Reading mutations in a minibinder against a Stenotrophomonas transcriptional regulator

The target is a transcriptional regulator from Stenotrophomonas, possibly a single domain of it.

Target sequence: MPSQLAQPSTRQRFGNRLQVARKAMGLTQQQLGTRIGLEIDVAATRINRYERGVHDPDSETAQRLAKELGLPLAYLYSDNDILAEAILTFAKLPLESQEEALSLLKSLVNRQPGDKSPE

The starting design is a 77-residue minibinder: SRKTLKSFFSEKGRAILRRYLGDEDYEAFRKLYERIVNLPPDADFGPFSEEEYELFDRLWTKFDKARPEIKELRRSQ

Backbone model:
Amino acid sequence: MPSQLAQPSTRQRFGNRLQVARKAMGLTQQQLGTRIGLEIDVAATRINRYERGVHDPDSETAQRLAKELGLPLAYLYSDNDILAEAILTFAKLPLESQEEALSLLKSLVNRQPGDKSPE
Amino acid sequence: SRKTLKSFFSEKGRAILRRYLGDEDYEAFRKLYERIVNLPPDADFGPFSEEEYELFDRLWTKFDKARPEIKELRRSQ
């Protein structure tokens, strides 16, 4: 389906997901920035630039963002939105439900038609 | 009350900023910075035009280069 002329970059996906999660928590860019330890004179600006995809946080900063927003870091970096949603949903499950969900996912992989992978 | 560049930087700190940015870029930075710090508490950064974002991103790079010297000034005082 050629529905999009350009796909979002990894940087743009990270930024979009960051913004959605921040807004869902009712935080301003300034508030999120100060909560993760950014200095007051740059806090709002750096979050803005992360969200617009014009600047990457380093790995430590990305981990602080994920922790503050209660997100798996993998969610922020996911290759596509279905995977991102799956990661986020899975992370909310209690352990027993996670094991059940994983089992179900494995059985779905084994049911793929035309799959010649080893059994 | 309204915040200005003086709310965040001493006279010496502003002199350092001006040296890194130059006269025209310093004035442009001052205007943009003061708009940002006076945003309502519940507002996101913006809305800015595409041109304003391009100017902002360029000026912010120079500001980031100036920040270590400004922080060193604060330590020495």

The site on the target includes helical arginines (R46, R49, R52), a loop bearing acidic E39 and D41 beside nonpolar I40 and V42, and a stretch from Q19 to Q30. All structures and effects described here come from computation, and none has been checked by experiment.

Each mutant is made from the best design so far, called the parent, and compared with it. Mutations are always in the binder and are discarded unless stated otherwise.

Binder loop residue F45 rests against target N48 and makes a backbone hydrogen bond to Q29. Is F45Q expected to increase affinity for the target?

Prediction: No; a large decrease is expected. The mutant has no reliable bound arrangement, which suggests that a flexible amide cannot replace the ring's packing.

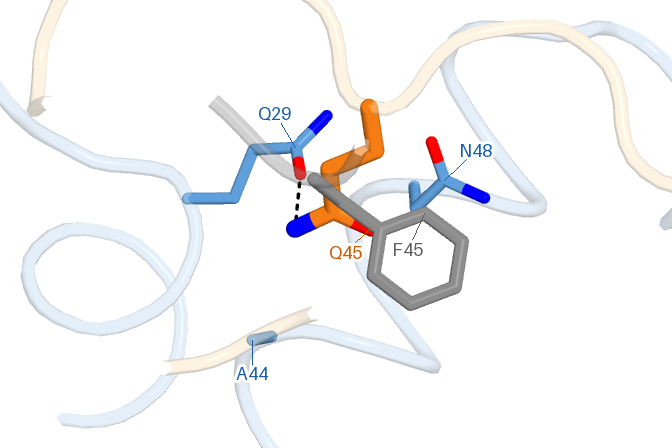
F45Q near target Q29, A44 and N48, with the old side chain gray, the new one orange and target residues blue. Each close-up shows one of several predicted models, with close polar atoms joined by dashes; some don't hold up in repeat predictions, and the text doesn't count them.

R67, on binder helix 3, forms salt bridges with target E39 and D41, touches V42 and lies near the similarly charged R46. Is R67K deleterious to binding?

Prediction: Yes, strongly deleterious in the model, and the binder's placement becomes uncertain. Lysine is still positive, so arginine's flat, hydrogen-bonding tip may matter more than charge alone.

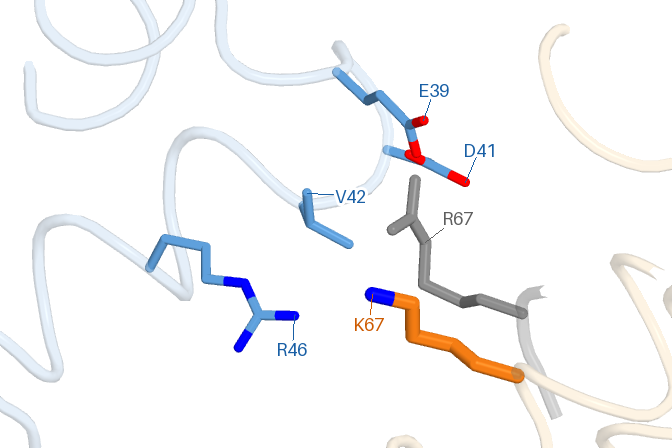
R67K beside target E39, D41, V42 and R46.

D57, also on binder helix 3, pairs with target R49 and R52. Is D57A harmful or helpful?

Prediction: Very harmful, apparently. No convincing complex emerges, probably because a methyl group offers these arginines no countercharge.

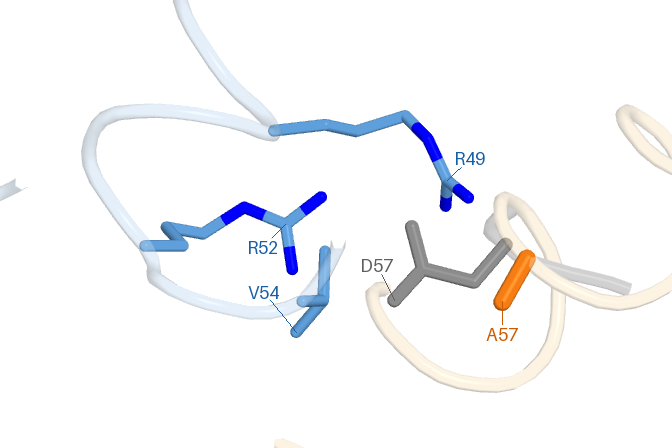
D57A laid onto the parent's pose, with target R49, R52 and V54.

Consider again binder R67, which meets both the target's acidic E39 and D41 and its nonpolar V42. Is R67L expected to increase affinity?

Prediction: No; a decrease is expected, with the binding mode left unresolved. Leucine could suit V42, but presumably leaves the neighboring acids without a polar partner.

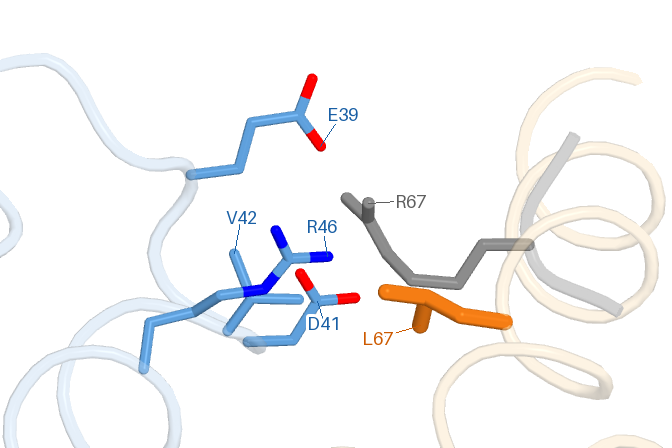
R67L with target E39, D41, V42 and R46.

Y33, on binder helix 2, only grazes target D41. Is Y33I deleterious to binding?

Prediction: Yes, it is computed to be severely deleterious, and the binder cannot be placed reliably. So faint a contact does not explain so large a loss.

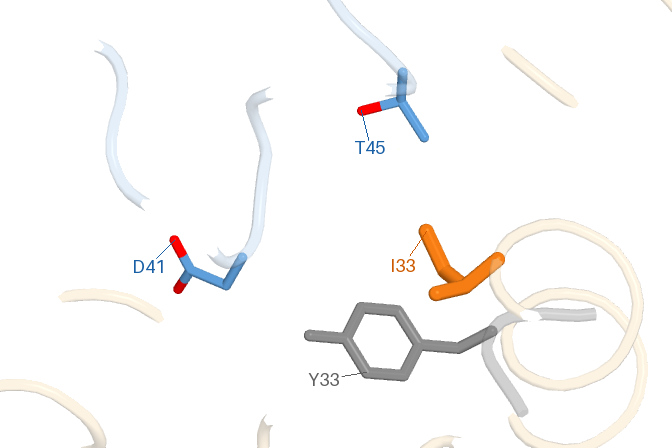
Y33I near target D41 and T45.

D64, on binder helix 3, forms a salt bridge with target R46. Is D64L harmful or helpful?

Prediction: Harmful, apparently. The new interface is too uncertain to read, but a hydrocarbon probably makes a poor neighbor for that arginine's charge.

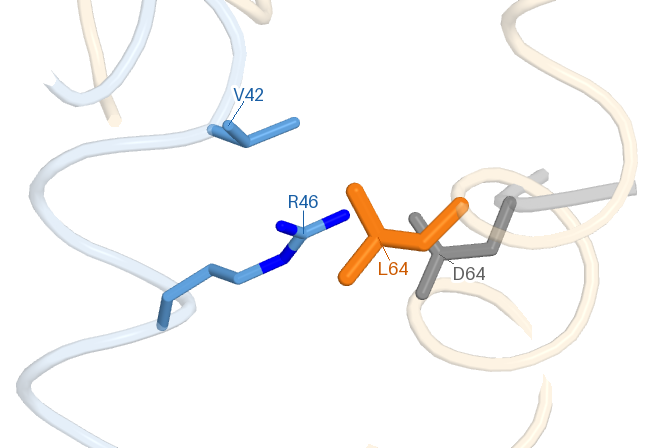
D64L laid onto the parent's pose, with target V42 and R46.

Binder D57 offers its carboxylate to target R49 and R52. Is D57H expected to increase affinity?

Prediction: No; a steep drop is expected, with no dependable structure for the complex. Histidine is bulkier and lacks a negative charge, and either difference could contribute.

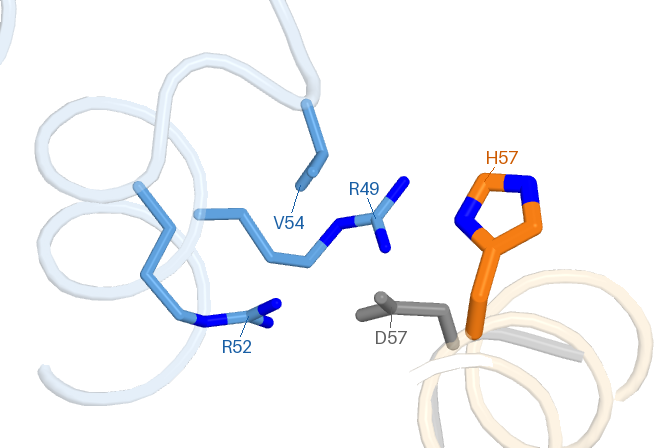
D57H superimposed on the parent's pose, near target R49, R52 and V54.

Binder R67 reaches across to E39, D41 and V42 in the target's loop. Is R67H deleterious to binding?

Prediction: Yes, a major loss is predicted, and the bound position is unclear. Histidine can form hydrogen bonds, but may be too short to make them here.

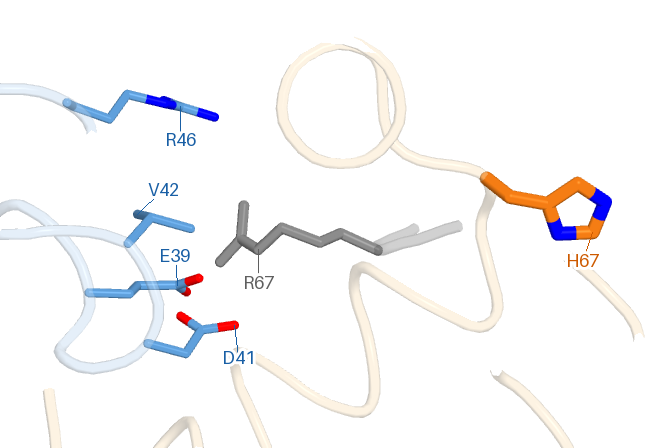
R67H laid onto the parent's pose, with target E39, D41, V42 and R46.

Back in the binder's loop, F45 contacts target Q29 and N48. Is F45N harmful or helpful?

Prediction: Harmful, apparently, and no trustworthy arrangement results. Both amides tried here do worse than phenylalanine, pointing to a need for its bulk or nonpolar face.

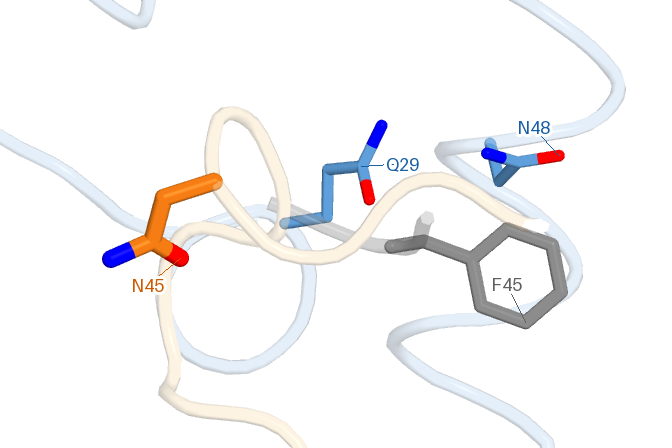
F45N superimposed on the parent's pose, near target Q29 and N48.

Binder D57, the salt-bridge partner of target R49 and R52, has nearly the shape of asparagine. Is D57N expected to increase affinity?

Prediction: No; a large decrease is expected, and the complex is poorly defined. With size preserved, this is the clearest hint that the negative charge itself matters.

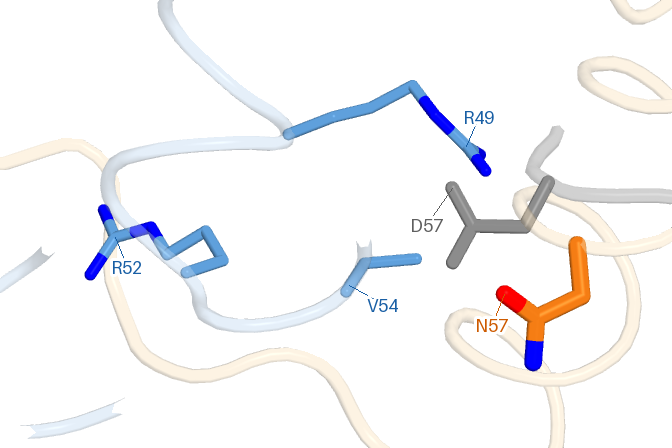
D57N beside target R49, R52 and V54.

Binder D64 pairs with target R46 through a short acidic side chain. Is D64E deleterious to binding?

Prediction: No; it is predicted to be highly advantageous, and this mutant becomes the parent. E64 keeps the salt bridge, while binder F45 gains packing against target T45. The extra methylene may let the acid reach R46 while the rest of the binder sits more comfortably.

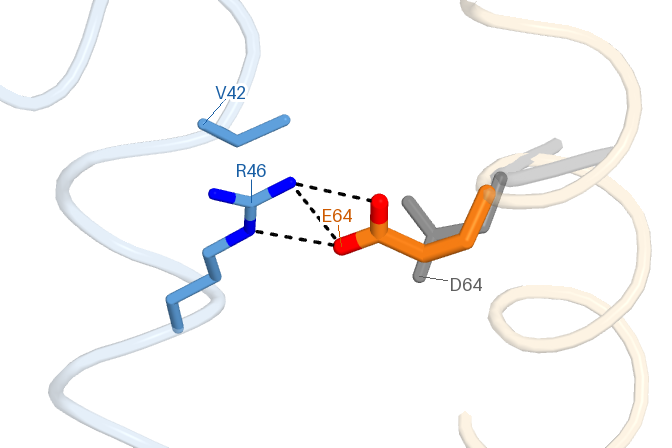
D64E with target V42 and R46.

Binder loop residue L39 makes no lasting contact with the target. Is L39A harmful or helpful?

Prediction: Helpful, apparently, so the parent now carries L39A/D64E. A39 just brushes target T28, and the binder shifts. Binder F8 trades target D41 for Q30, while binder F9 and Y33 settle against target D41 and T45, respectively. Binder D44 loses its salt bridge to target R22, and binder F45 its hydrogen bond to target Q29. The smaller side chain may permit a better overall fit, though no single contact accounts for the gain.

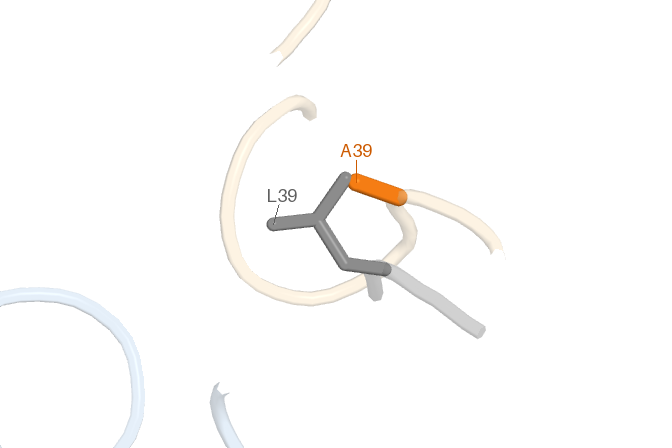
L39A, with the old binder laid onto the new pose and no target residue close enough to draw.

T4, in a loop near the binder's N terminus, has no regular partner on the target. Is T4V expected to increase affinity?

Prediction: No; essentially no change is expected. V4 also stays off the interface, which probably explains the tolerance. Elsewhere, binder F56 and F63 pick up target R49 and D41, respectively, and binder F8 leaves target Q30.

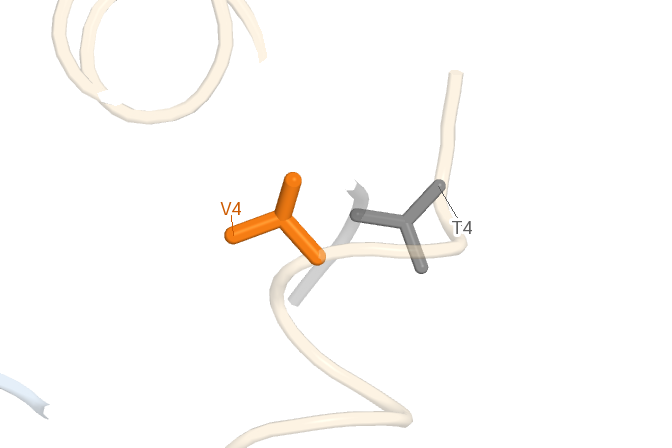
T4V, with no target residue near enough to show.

Binder loop residue F48 likewise lacks a persistent target contact. Is F48L deleterious to binding?

Prediction: No, it is modelled as roughly neutral. L48 does not engage the target either. Binder Y53 gains a hydrogen bond and packing with target N48, a reminder that added contacts need not improve a design.

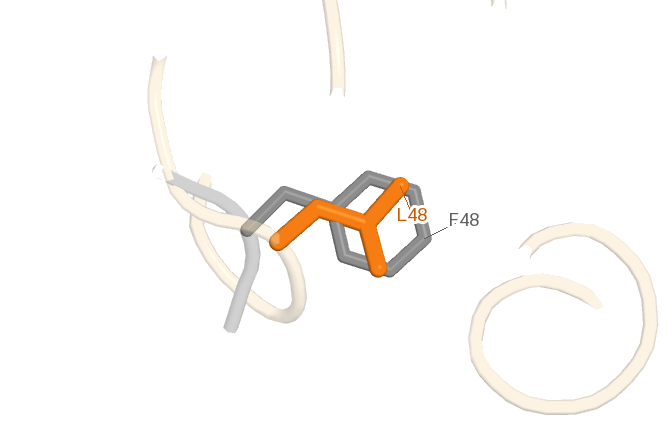
F48L, with no target residue within drawing range.

In the current parent, binder R67 still bridges to target E39 and D41 and leans on V42. Is R67Y harmful or helpful?

Prediction: Neither, apparently, so arginine stays. Y67 hydrogen-bonds to target D41 and lies against D41 and V42. Binder R74 replaces K71 as the partner of target E39, and binder F8 regains target D41. A long side chain with a flat surface and polar tip may be enough here. However, lysine, leucine and histidine were tried before L39A/D64E, so the tolerance could also reflect the different parent.

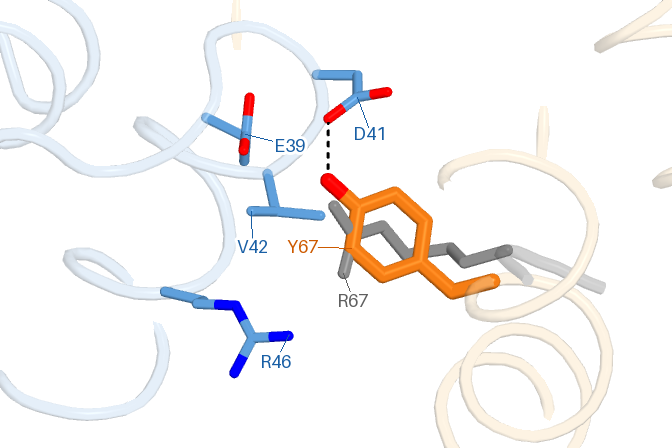
R67Y among target E39, D41, V42 and R46.

Binder loop residue P41 nestles against target G26, L27 and T28, with a backbone hydrogen bond to R22. Is P41S expected to increase affinity?

Prediction: No; little change is expected. Serine preserves these contacts, suggesting that they depend more on the backbone's position than on the proline ring.

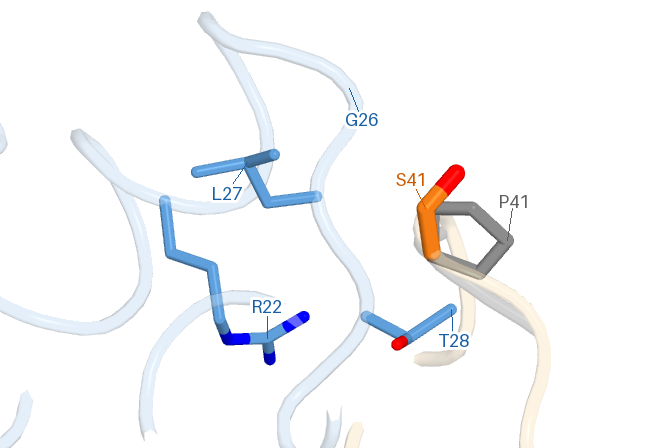
P41S beside target R22, G26, L27 and T28.

Binder loop residue F9 lies against target D41. Is F9R deleterious to binding?

Prediction: Yes, it is predicted to be very deleterious. Despite the opposite charges, R9 makes no stable contact with D41 or any other target residue. Binder F8 also loses target Q30 and I40, and binder F63 loses target V42. The phenylalanine probably helps organize this nonpolar cluster.

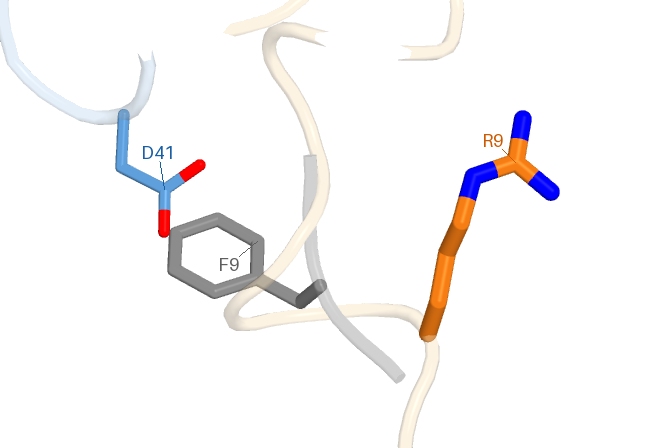
F9R near target D41.

The best design overall is L39A/D64E, which has a confidently modelled interface and is predicted to be far better than the start.

Final sequence: SRKTLKSFFSEKGRAILRRYLGDEDYEAFRKLYERIVNAPPDADFGPFSEEEYELFDRLWTKFEKARPEIKELRRSQ

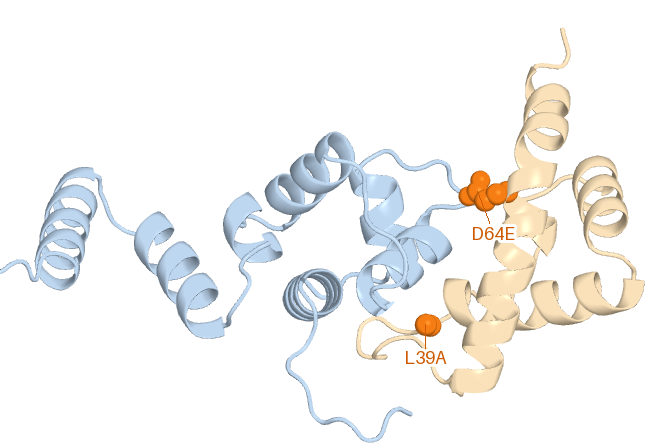
The final complex, with the target pale blue, the binder pale orange and the L39A/D64E side chains as orange spheres.

The predictions favor a binder whose helix 3 complements the target's charges. Target R49 and R52 call for aspartate at binder position 57, and target R46 for an acid at 64, preferably glutamate. The target's E39 and D41 are met by binder R67, K71 and R74, with tyrosine a workable alternative at 67 in the final design.

Around these charges, the predictions favor aromatic residues at binder positions 9, 33 and 45. In the final complex, F9 meets target D41, Y33 meets target T45 and the D41 backbone, and F45 meets target Q19, N48, E51 and R52. Alanine is preferred to leucine at binder position 39, while T4V, P41S and F48L make little difference. The changes to avoid are removing the acid at 57 or 64, replacing those aromatics with polar or smaller side chains, and assuming that a positive charge near the acidic loop is enough, as in R67K or F9R.